# Antibody Fv mutations against the cation-independent mannose-6-phosphate receptor

An arginine in a glycine-rich surface loop marked the site examined here, on a domain of the cation-independent mannose-6-phosphate receptor (UniProt P08169).

Target sequence: LLCGVSDGKQRFDLSALARHSELEQNWEAVDGSQREAEKKHFFINICHRVLQTGQARGCPEDAAVCAVDKNGSKNLGRFISSPTREKGNIQLSYSDGDECGGGQKIITNITLMCKPGDLESAPVLTTSRADGCFYEFEWRTAAACVL

Starting Fv: VH: QVQLVQSGAEVKKPGASVKVSCKAFGYTFTDYYLHWVRQAPGQGLEWVGWINPNSGGTNYAQKFKGRVTMTRDTSISTAYMELSRLRSDDTAVYYCARDEGYSYGFFDYWGQGTMVTVSS VL: DIQMTQSPSSVSASVGDRVTIACRASQSISSYLNWYQQRPGKAPQLLIYAASSLQSGVPSRFSGSGSGTDFTLTINSLQPEDFATYYCQQSYRIPWTFGGGTKLEIK

Predicted structure:
């Protein structure tokens, strides 16, 4: 598995976004459309499983994206595929998450878009499918810029 | 009714070690992280670190690494913080605090505090 | 480390007054900001978590607002029991850090 993508002359490397150490924290997003008691919090890592520290303790061991709410945590997808190019952006697709009905397993896509000079941004939830089987995040970051 | 009860005050000389205990009541001890936070006399609050009582896993603030050890005994619902090579600037009240934190980190219950005085 | 700067460091006020306390983070902490009250000789007690969520049992005269780097605790119509020291605290990134505190004194 690679934490980058190349399409001939251009190369991209997402490794700056990876979190490996308990001194670091996972990337986070919140679904603010939920009632307060049912708010979902998303813990996200790049090219790595989520760190099981503090606010993300109890996340499934192999999750690369984990949703946490009052009722527990769910695996929203594993890092088992390399990033790809999609219409000038980078897509990271995390698959083989928890079962979500009908024999399906949860998939999460992250679209990373170049934003020069900004490594402190955060992913933003853009889609949460009603059946709970599919999530999308968008992320404007310098890490998505050509090397 | 959630309660955290800490061991009594300690007076130590520089270079010694201290071990403070925090016994939990009224909840499932292994379901919540416990943190240690200290406060020097007349000063603000300083985070020392946490322990996950279920796994025993810990995280320490960098300034305490190498001098602090956090442990627990799940059979008696008790957490411990040991601080070694004590200096006069370690004089403080040491609190344990429960982290509700499956989604946010915040301290919903605190122990009563343990005064540790380090003097020659 | 994320520095938390509180202002003012102290304030003198009367029962019935409205008081605001500011807390600024040295970098964005989203809404991972908590407020605590500490009375002399006592452990801190949680007032506000997640920037604006009121802890159970805390009177409604307390409110929190803000996100990112700038946060405010507001106390409407001060009561005698509100004279204490107030701390903000970020839980976004370790080490978790507190503001320097704001001592609220009776005028």
């Amino acid at each position: 598995l690679l934490c980058g993508v190349s399409d001939g002359k251009q190369r991209f490397d997402l490794s700056a976004l990876a979190r490996h150490s308990e001194l670091e924290q996972n990337w986070e997003a919140v679904d603010g459309s939920q009632r307060e008691a049912e708010k979902k919090h998303f813990f996200i890592n790049i090219c790595h499983r989520v760190l099981q520290t503090g606010q993300a303790r109890g996340c499934p061991e192999d999750a690369a994206v984990c949703a946490v709410d009052k009722n527990g945590s769910k695996n929203l997808g594993r890092f088992i595929s390399s990033p790809t190019r999609e219409k000038g952006n980078i897509q990271l697709s995390y698959s083989d998450g928890d079962e979500c009905g009908g024999g399906q397993k949860i998939i999460t896509n992250i679209t990373l878009m170049c934003k020069p000079g900004d490594l402190e941004s955060a992913p933003v939830l853009t889609t949460s499918r009603a059946d709970g089987c599919f999530y999308e995040f968008e992320w404007r970051t310098a890490a998505a810029c050509v090397l | 009714q959630v309660q955290l009860v800490q061991s009594g005050a300690e007076v130590k000389k520089p270079g010694a070690s201290v071990k403070v205990s925090c016994k939990a009541f009224g909840y499932t001890f292994t379901d919540y992280y416990l943190h240690w936070v200290r406060q020097a006399p007349g000063q603000g609050l300083e985070w020392v670190g946490w322990i996950n009582p279920n796994s025993g896993g810990t995280n320490y603030a960098q300034k305490f690494k190498g001098r602090v050890t956090m442990t627990r005994d799940t059979s008696i619902s008790t957490a411990y913080m040991e601080l070694s090579r004590l200096r006069s600037d370690d004089t403080a009240v040491y609190y344990c605090a429960r982290d509700e934190g499956y989604s946010y980190g915040f301290f919903d219950y605190w122990g009563q505090g343990t005064m540790v005085t380090v003097s020659s | 480390d994320i520095q938390m700067t509180q202002s003012p460091s102290s304030v003198s006020a009367s029962v019935g007054d409205r008081v605001t306390i500011a807390c600024r983070a040295s970098q964005s902490i989203s809404s991972y900001l908590n407020w605590y009250q500490q009375r002399p000789g006592k452990a801190p007690q949680l007032l506000i978590y997640a920037a604006s969520s009121l802890q159970s049992g805390v009177p409604s005269r307390f409110s929190g607002s803000g996100s990112g780097t700038d946060f405010t605790l507001t106390i409407n119509s001060l009561q005698p029991e509100d004279f204490a020291t107030y701390y903000c605290q970020q839980s976004y990134r370790i080490p978790w850090t507190f503001g320097g505190g704001t001592k609220l004194e009776i005028k």

All structures and effects on binding described here came from computation rather than experiment. Residues were numbered sequentially along each chain, not by an antibody scheme. Each variant was compared with its parent, the best design up to that point, called the baseline. The first baseline was the starting Fv, which could not be placed reliably on the target.

## Light-chain Ser30Arg/Trp96Tyr

Light-chain Ser30Arg/Trp96Tyr ranked as poorly as the baseline and was dropped. It added a positive charge to CDR-L1 and put a smaller aromatic ring in CDR-L3. The placement was uncertain before and after, so no contacts could be compared.

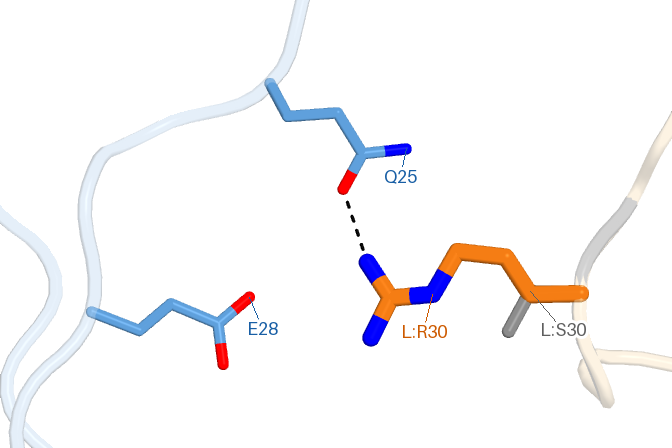
Light-chain Ser30Arg with target Gln25 and Glu28, the old binder overlaid on the new pose, showing the old side chain in gray, the new in orange and target residues in blue. Each close-up shows one of several predicted models, with close polar atoms joined by dashes; some don't hold up in repeat predictions, and the text doesn't count them.

## Heavy-chain Trp50Ser and light-chain Tyr92His

Heavy-chain Trp50Ser with light-chain Tyr92His came out level with the baseline in the prediction and was not kept. Replacing large aromatics in CDR-H2 and CDR-L3 with smaller, more polar residues left the binding mode unresolved.

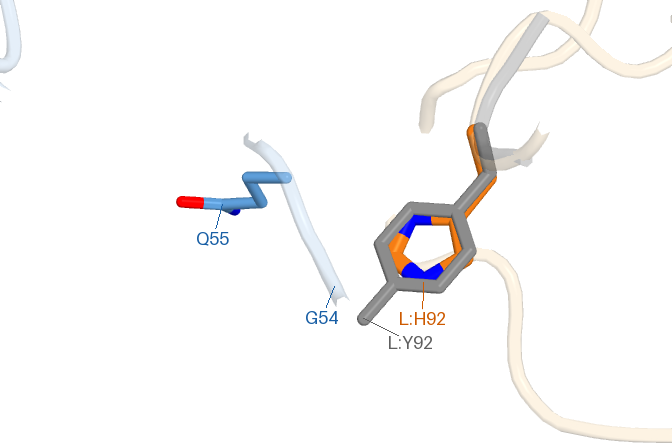
Light-chain Tyr92His, overlaid on the new pose, with target Gly54 and Gln55.

## Heavy-chain Tyr33Trp and light-chain Trp96Tyr

Pairing heavy-chain Tyr33Trp with light-chain Trp96Tyr made no difference to the ranking. A larger ring in CDR-H1 and a smaller one in CDR-L3 still gave no dependable interface, and the baseline stood.

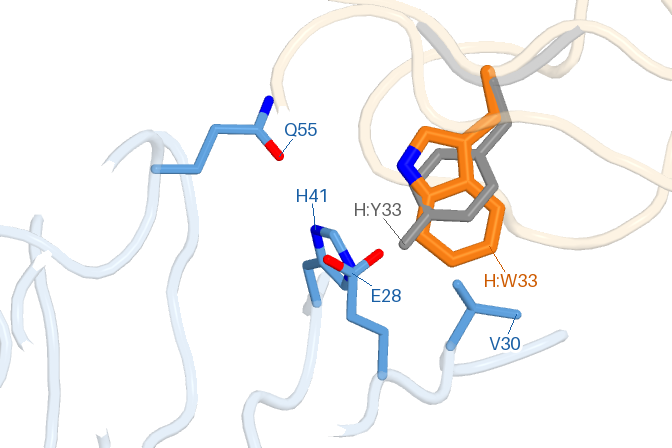
Heavy-chain Tyr33Trp, overlaid on the new pose, with target Glu28, Val30, His41 and Gln55.

## Heavy-chain Gly57Tyr and light-chain Ser91Asp/Trp96Tyr

Heavy-chain Gly57Tyr with light-chain Ser91Asp/Trp96Tyr ranked neither better nor worse and was set aside. With extra bulk in CDR-H2, and an acid and a tyrosine in CDR-L3, the Fv's position remained doubtful.

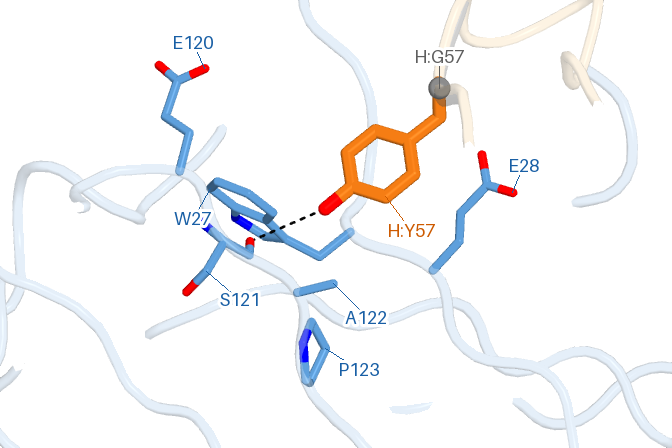
Heavy-chain Gly57Tyr, overlaid on the new pose, with target Trp27, Glu28 and Glu120 to Pro123.

## Heavy-chain Asn59Lys and light-chain Trp96Tyr

Heavy-chain Asn59Lys with light-chain Trp96Tyr came out far ahead in the prediction and became the baseline. A defined interface appeared, in which light-chain Tyr96 lay against target Arg57 and hydrogen-bonded to it. Tyrosine suits an arginine partner because it offers both a flat ring and a hydroxyl.

Heavy-chain Lys59, in CDR-H2, made no consistent contact, so the contacts did not explain its role. Since the tyrosine had not helped in earlier combinations, the lysine probably contributed, perhaps through longer-range electrostatics.

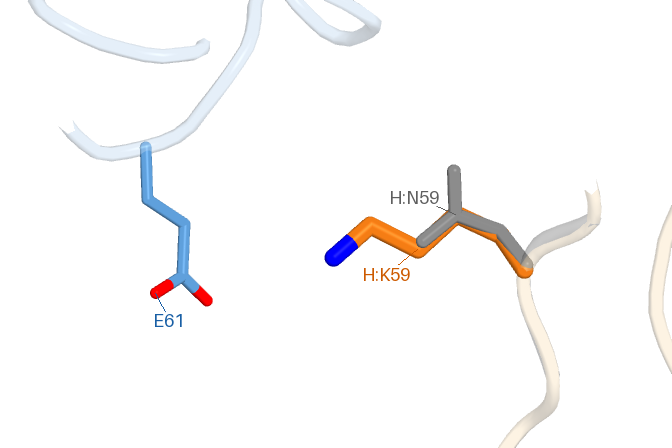
Heavy-chain Asn59Lys, overlaid on the new pose, with target Glu61.

## Heavy-chain Lys59Asn and light-chain Ser30Lys/Ser31Asn

Heavy-chain Lys59Asn with light-chain Ser30Lys/Ser31Asn probably ranked worse and was not adopted. None of the replaced residues had touched the target consistently, yet the placement became uncertain again. Losing the heavy-chain charge was a possible cause, but could not be separated from the CDR-L1 mutations.

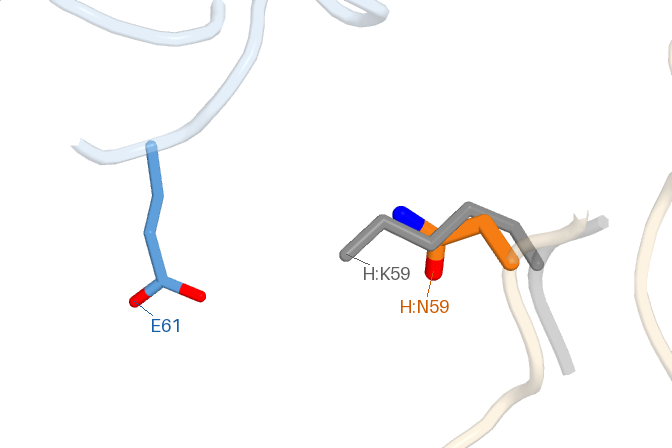
Heavy-chain Lys59Asn with target Glu61.

## Heavy-chain Lys59Tyr

On its own, heavy-chain Lys59Tyr was predicted to be highly damaging, so the lysine stayed. The Fv lost its defined position even though the lysine had lacked a regular partner. This suggested that charge or flexibility mattered here, and that a neutral ring was no substitute.

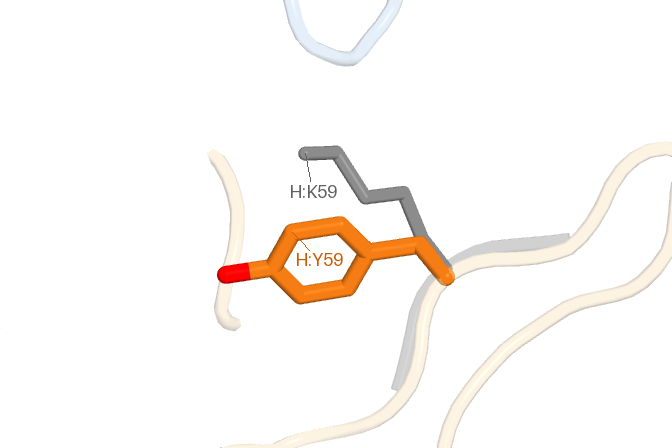
Heavy-chain Lys59Tyr, overlaid on the new pose, with no target residue near enough to draw.

## Heavy-chain Lys59Arg and light-chain Ser30Arg/Arg93Lys

Heavy-chain Lys59Arg with light-chain Ser30Arg/Arg93Lys ranked better, and all three mutations were carried forward. Unlike the lysine, heavy-chain Arg59 hydrogen-bonded to the backbone of target Gly58 and Cys59. Arginine keeps the positive charge, and its broad guanidinium group can donate to neighbouring carbonyls.

Light-chain Arg30 reached target Gln25 with a hydrogen bond, where the short serine had made no lasting contact. In CDR-L3, light-chain Lys93 preserved the salt bridge to target Glu22 and also rested against that residue. The gain could not be assigned to any one mutation.

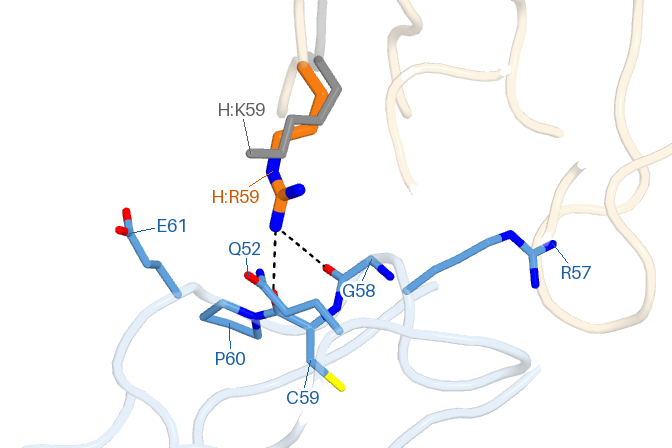
Heavy-chain Lys59Arg with target Gln52 and Arg57 to Glu61.

## Heavy-chain Arg59Met

Heavy-chain Arg59Met fell far behind in the prediction and was discarded. Methionine is long and flexible, but uncharged and unable to donate the hydrogen bonds that arginine had made to target Gly58 and Cys59. No reliable binding mode remained, implying that length alone was insufficient.

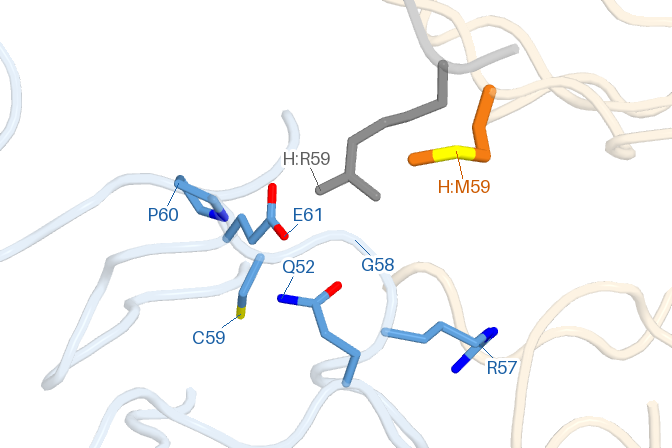
Heavy-chain Arg59Met with target Gln52 and Arg57 to Glu61.

## Light-chain Arg30Tyr

Light-chain Arg30Tyr ranked far worse, leaving the baseline unchanged. It removed the side chain that had bonded to target Gln25, and the whole placement became doubtful. Serine here had earlier allowed a defined interface without that bond, so the bulky ring may also have fitted poorly beside this acidic target loop.

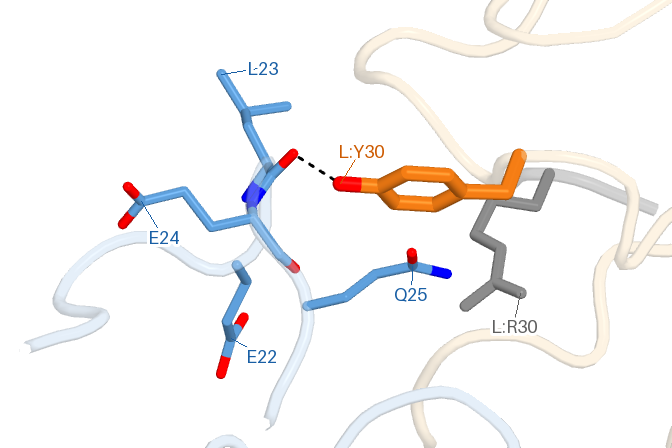
Light-chain Arg30Tyr with target Glu22, Leu23, Glu24 and Gln25.

## Heavy-chain Arg59Asn and light-chain Arg30Tyr/Lys93Arg

Heavy-chain Arg59Asn with light-chain Arg30Tyr/Lys93Arg was predicted to be severely damaging and was dropped. The replaced residues had engaged target Gly58, Cys59, Gln25 and Glu22, whereas the variant gave no trustworthy contacts. The result agreed with the earlier losses from replacing either arginine, but revealed little about light-chain position 93.

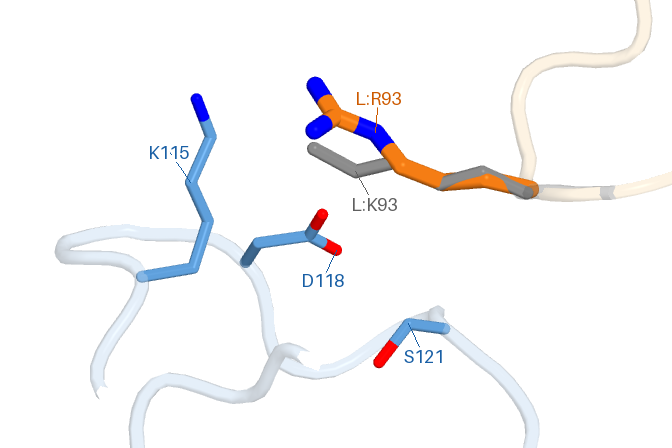
Light-chain Lys93Arg, overlaid on the new pose, with target Lys115, Asp118 and Ser121.

## Heavy-chain Arg59Asn and light-chain Arg30Ser/Lys93Arg

Heavy-chain Arg59Asn with light-chain Arg30Ser/Lys93Arg came out far behind in the prediction, and the baseline held. These reversions removed the arginines that had bonded to target Gly58, Cys59 and Gln25, leaving light-chain Trp96Tyr as the only difference from the start. That mutation alone was therefore not enough to settle the modelled Fv on the target.

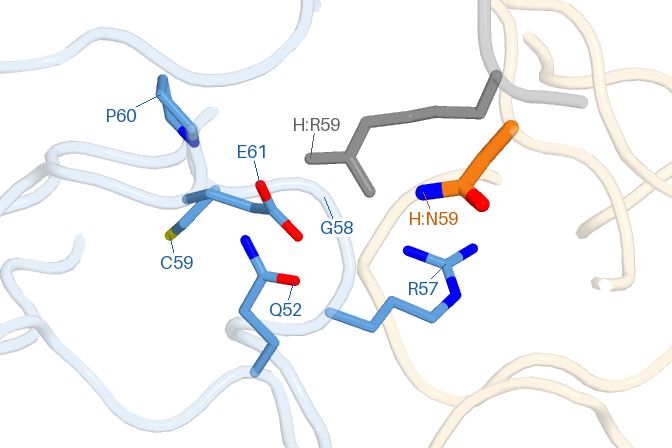
Heavy-chain Arg59Asn with target Gln52 and Arg57 to Glu61.

## Heavy-chain Asp99Glu/Gly101Trp and light-chain Ser28Tyr

Heavy-chain Asp99Glu/Gly101Trp with light-chain Ser28Tyr was predicted to be strongly advantageous and became the baseline. In CDR-H3, heavy-chain Glu99 formed a salt bridge with target Arg57, which the shorter aspartate had apparently been unable to reach. Heavy-chain Gly101 had only grazed target Arg57, whereas the tryptophan spread over the target's strand residues His41 and Val68 and loop residues Asp69 and Lys70. In CDR-L1, light-chain Tyr28 leaned on the hydrophobic target Leu23, which serine had scarcely reached.

Contacts in CDR-H2 shifted too. Heavy-chain Asn52 and Asn54 gained hydrogen bonds to the backbone of target Lys70, and Asn52 now lay against target Asn71 instead of bonding to its backbone. In CDR-H1, heavy-chain Tyr33 lost contact with target Gly72. This variant did not separate the contributions of its three mutations.

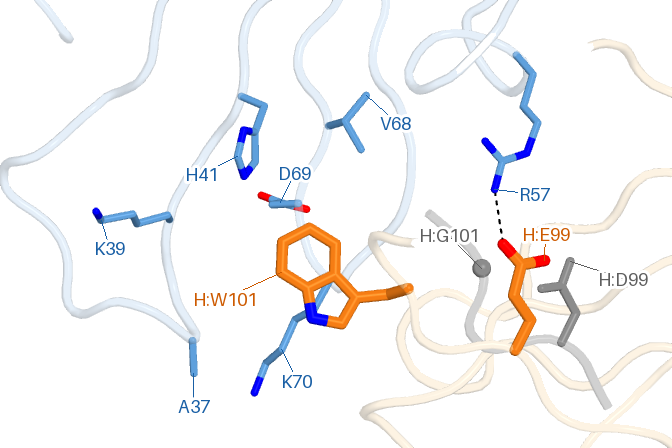
Heavy-chain Asp99Glu/Gly101Trp with target Ala37, Lys39, His41, Arg57 and Val68 to Lys70.

## Heavy-chain Trp101Glu and light-chain Tyr28Val

Heavy-chain Trp101Glu with light-chain Tyr28Val ranked far worse and was not kept. Of the tryptophan's partners, glutamate retained only target Lys70, although heavy-chain Tyr102 picked up target Val68. The CDR-H2 bonds to the Lys70 backbone disappeared. Light-chain Val28 still touched target Leu23, so the contacts pointed to the heavy-chain mutation without clearing the light-chain one.

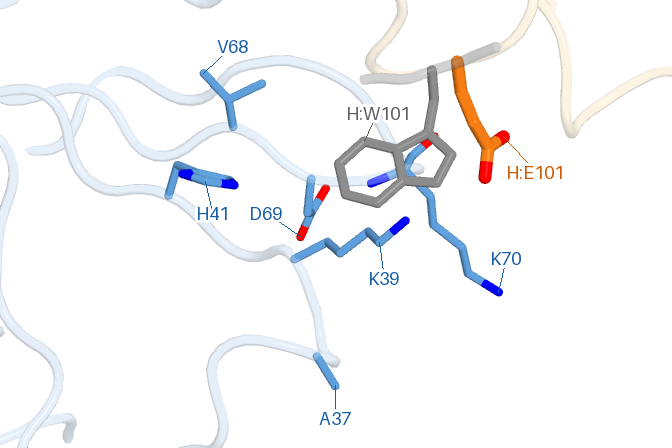
Heavy-chain Trp101Glu with target Ala37, Lys39, His41 and Val68 to Lys70.

## Heavy-chain Trp101Gln

Heavy-chain Trp101Gln alone came out far behind in the prediction, and the tryptophan was retained. Glutamine made no lasting contact with the patch that the ring had covered. Heavy-chain Asn52 and Asn54 lost their bonds to target Lys70, while heavy-chain Asn52 and Tyr33 resumed their earlier contacts with target Asn71 and Gly72. A new hydrogen bond from the backbone of heavy-chain Tyr102 to target Arg57 did not compensate. The tryptophan thus appeared both to supply packing and to influence how CDR-H2 met the target.

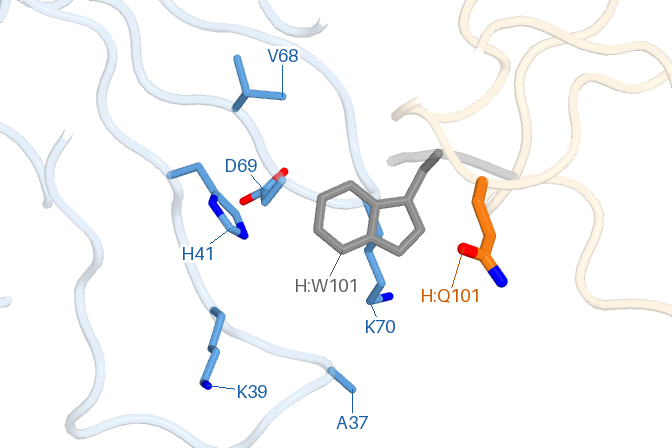
Heavy-chain Trp101Gln with target Ala37, Lys39, His41 and Val68 to Lys70.

## Heavy-chain Asn59Arg/Asp99Glu/Gly101Trp and light-chain Ser28Tyr/Ser30Arg/Arg93Lys/Trp96Tyr

The best design overall carried these mutations relative to the start. It ranked far better than the starting Fv, and its interface was predicted with confidence.

Final Fv: VH: QVQLVQSGAEVKKPGASVKVSCKAFGYTFTDYYLHWVRQAPGQGLEWVGWINPNSGGTRYAQKFKGRVTMTRDTSISTAYMELSRLRSDDTAVYYCAREEWYSYGFFDYWGQGTMVTVSS VL: DIQMTQSPSSVSASVGDRVTIACRASQYIRSYLNWYQQRPGKAPQLLIYAASSLQSGVPSRFSGSGSGTDFTLTINSLQPEDFATYYCQQSYKIPYTFGGGTKLEIK

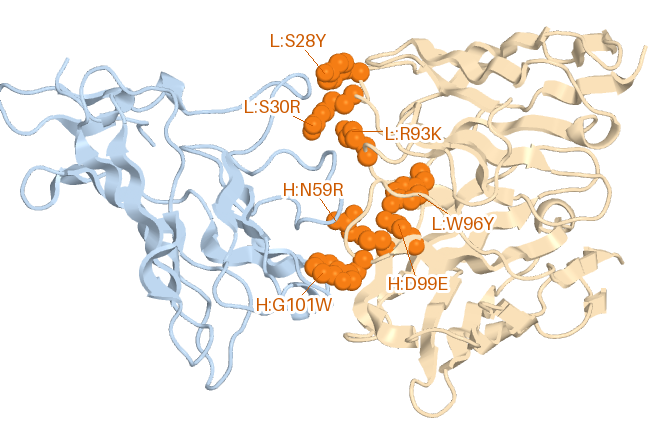
The final complex, with the target in pale blue, the binder in pale orange and side chains that differ from the start as orange spheres.

## What the predictions favored

The predictions favored surrounding target Arg57 with complementary groups: an acid with enough reach at heavy-chain 99, tyrosine at light-chain 96, packing from light-chain Ile94, and the backbones of heavy-chain Ser103 and light-chain Ser91.

Single mutations gave the clearest support to three positions. Heavy-chain 59 called for a positive side chain, with arginine reaching the backbone of target Gly58 and Cys59. Heavy-chain 101 did best with tryptophan's broad ring across target His41 and Val68 to Lys70. Light-chain 30 favored arginine, bonded to target Gln25, over tyrosine. A ring at light-chain 28 against target Leu23 and a positive residue at light-chain 93 opposite target Glu22 also fitted, although these, like heavy-chain Glu99, were only tested in combinations.

The choices to avoid, according to the predictions, were neutral residues at heavy-chain 59, glutamate or glutamine at heavy-chain 101, and tyrosine at light-chain 30.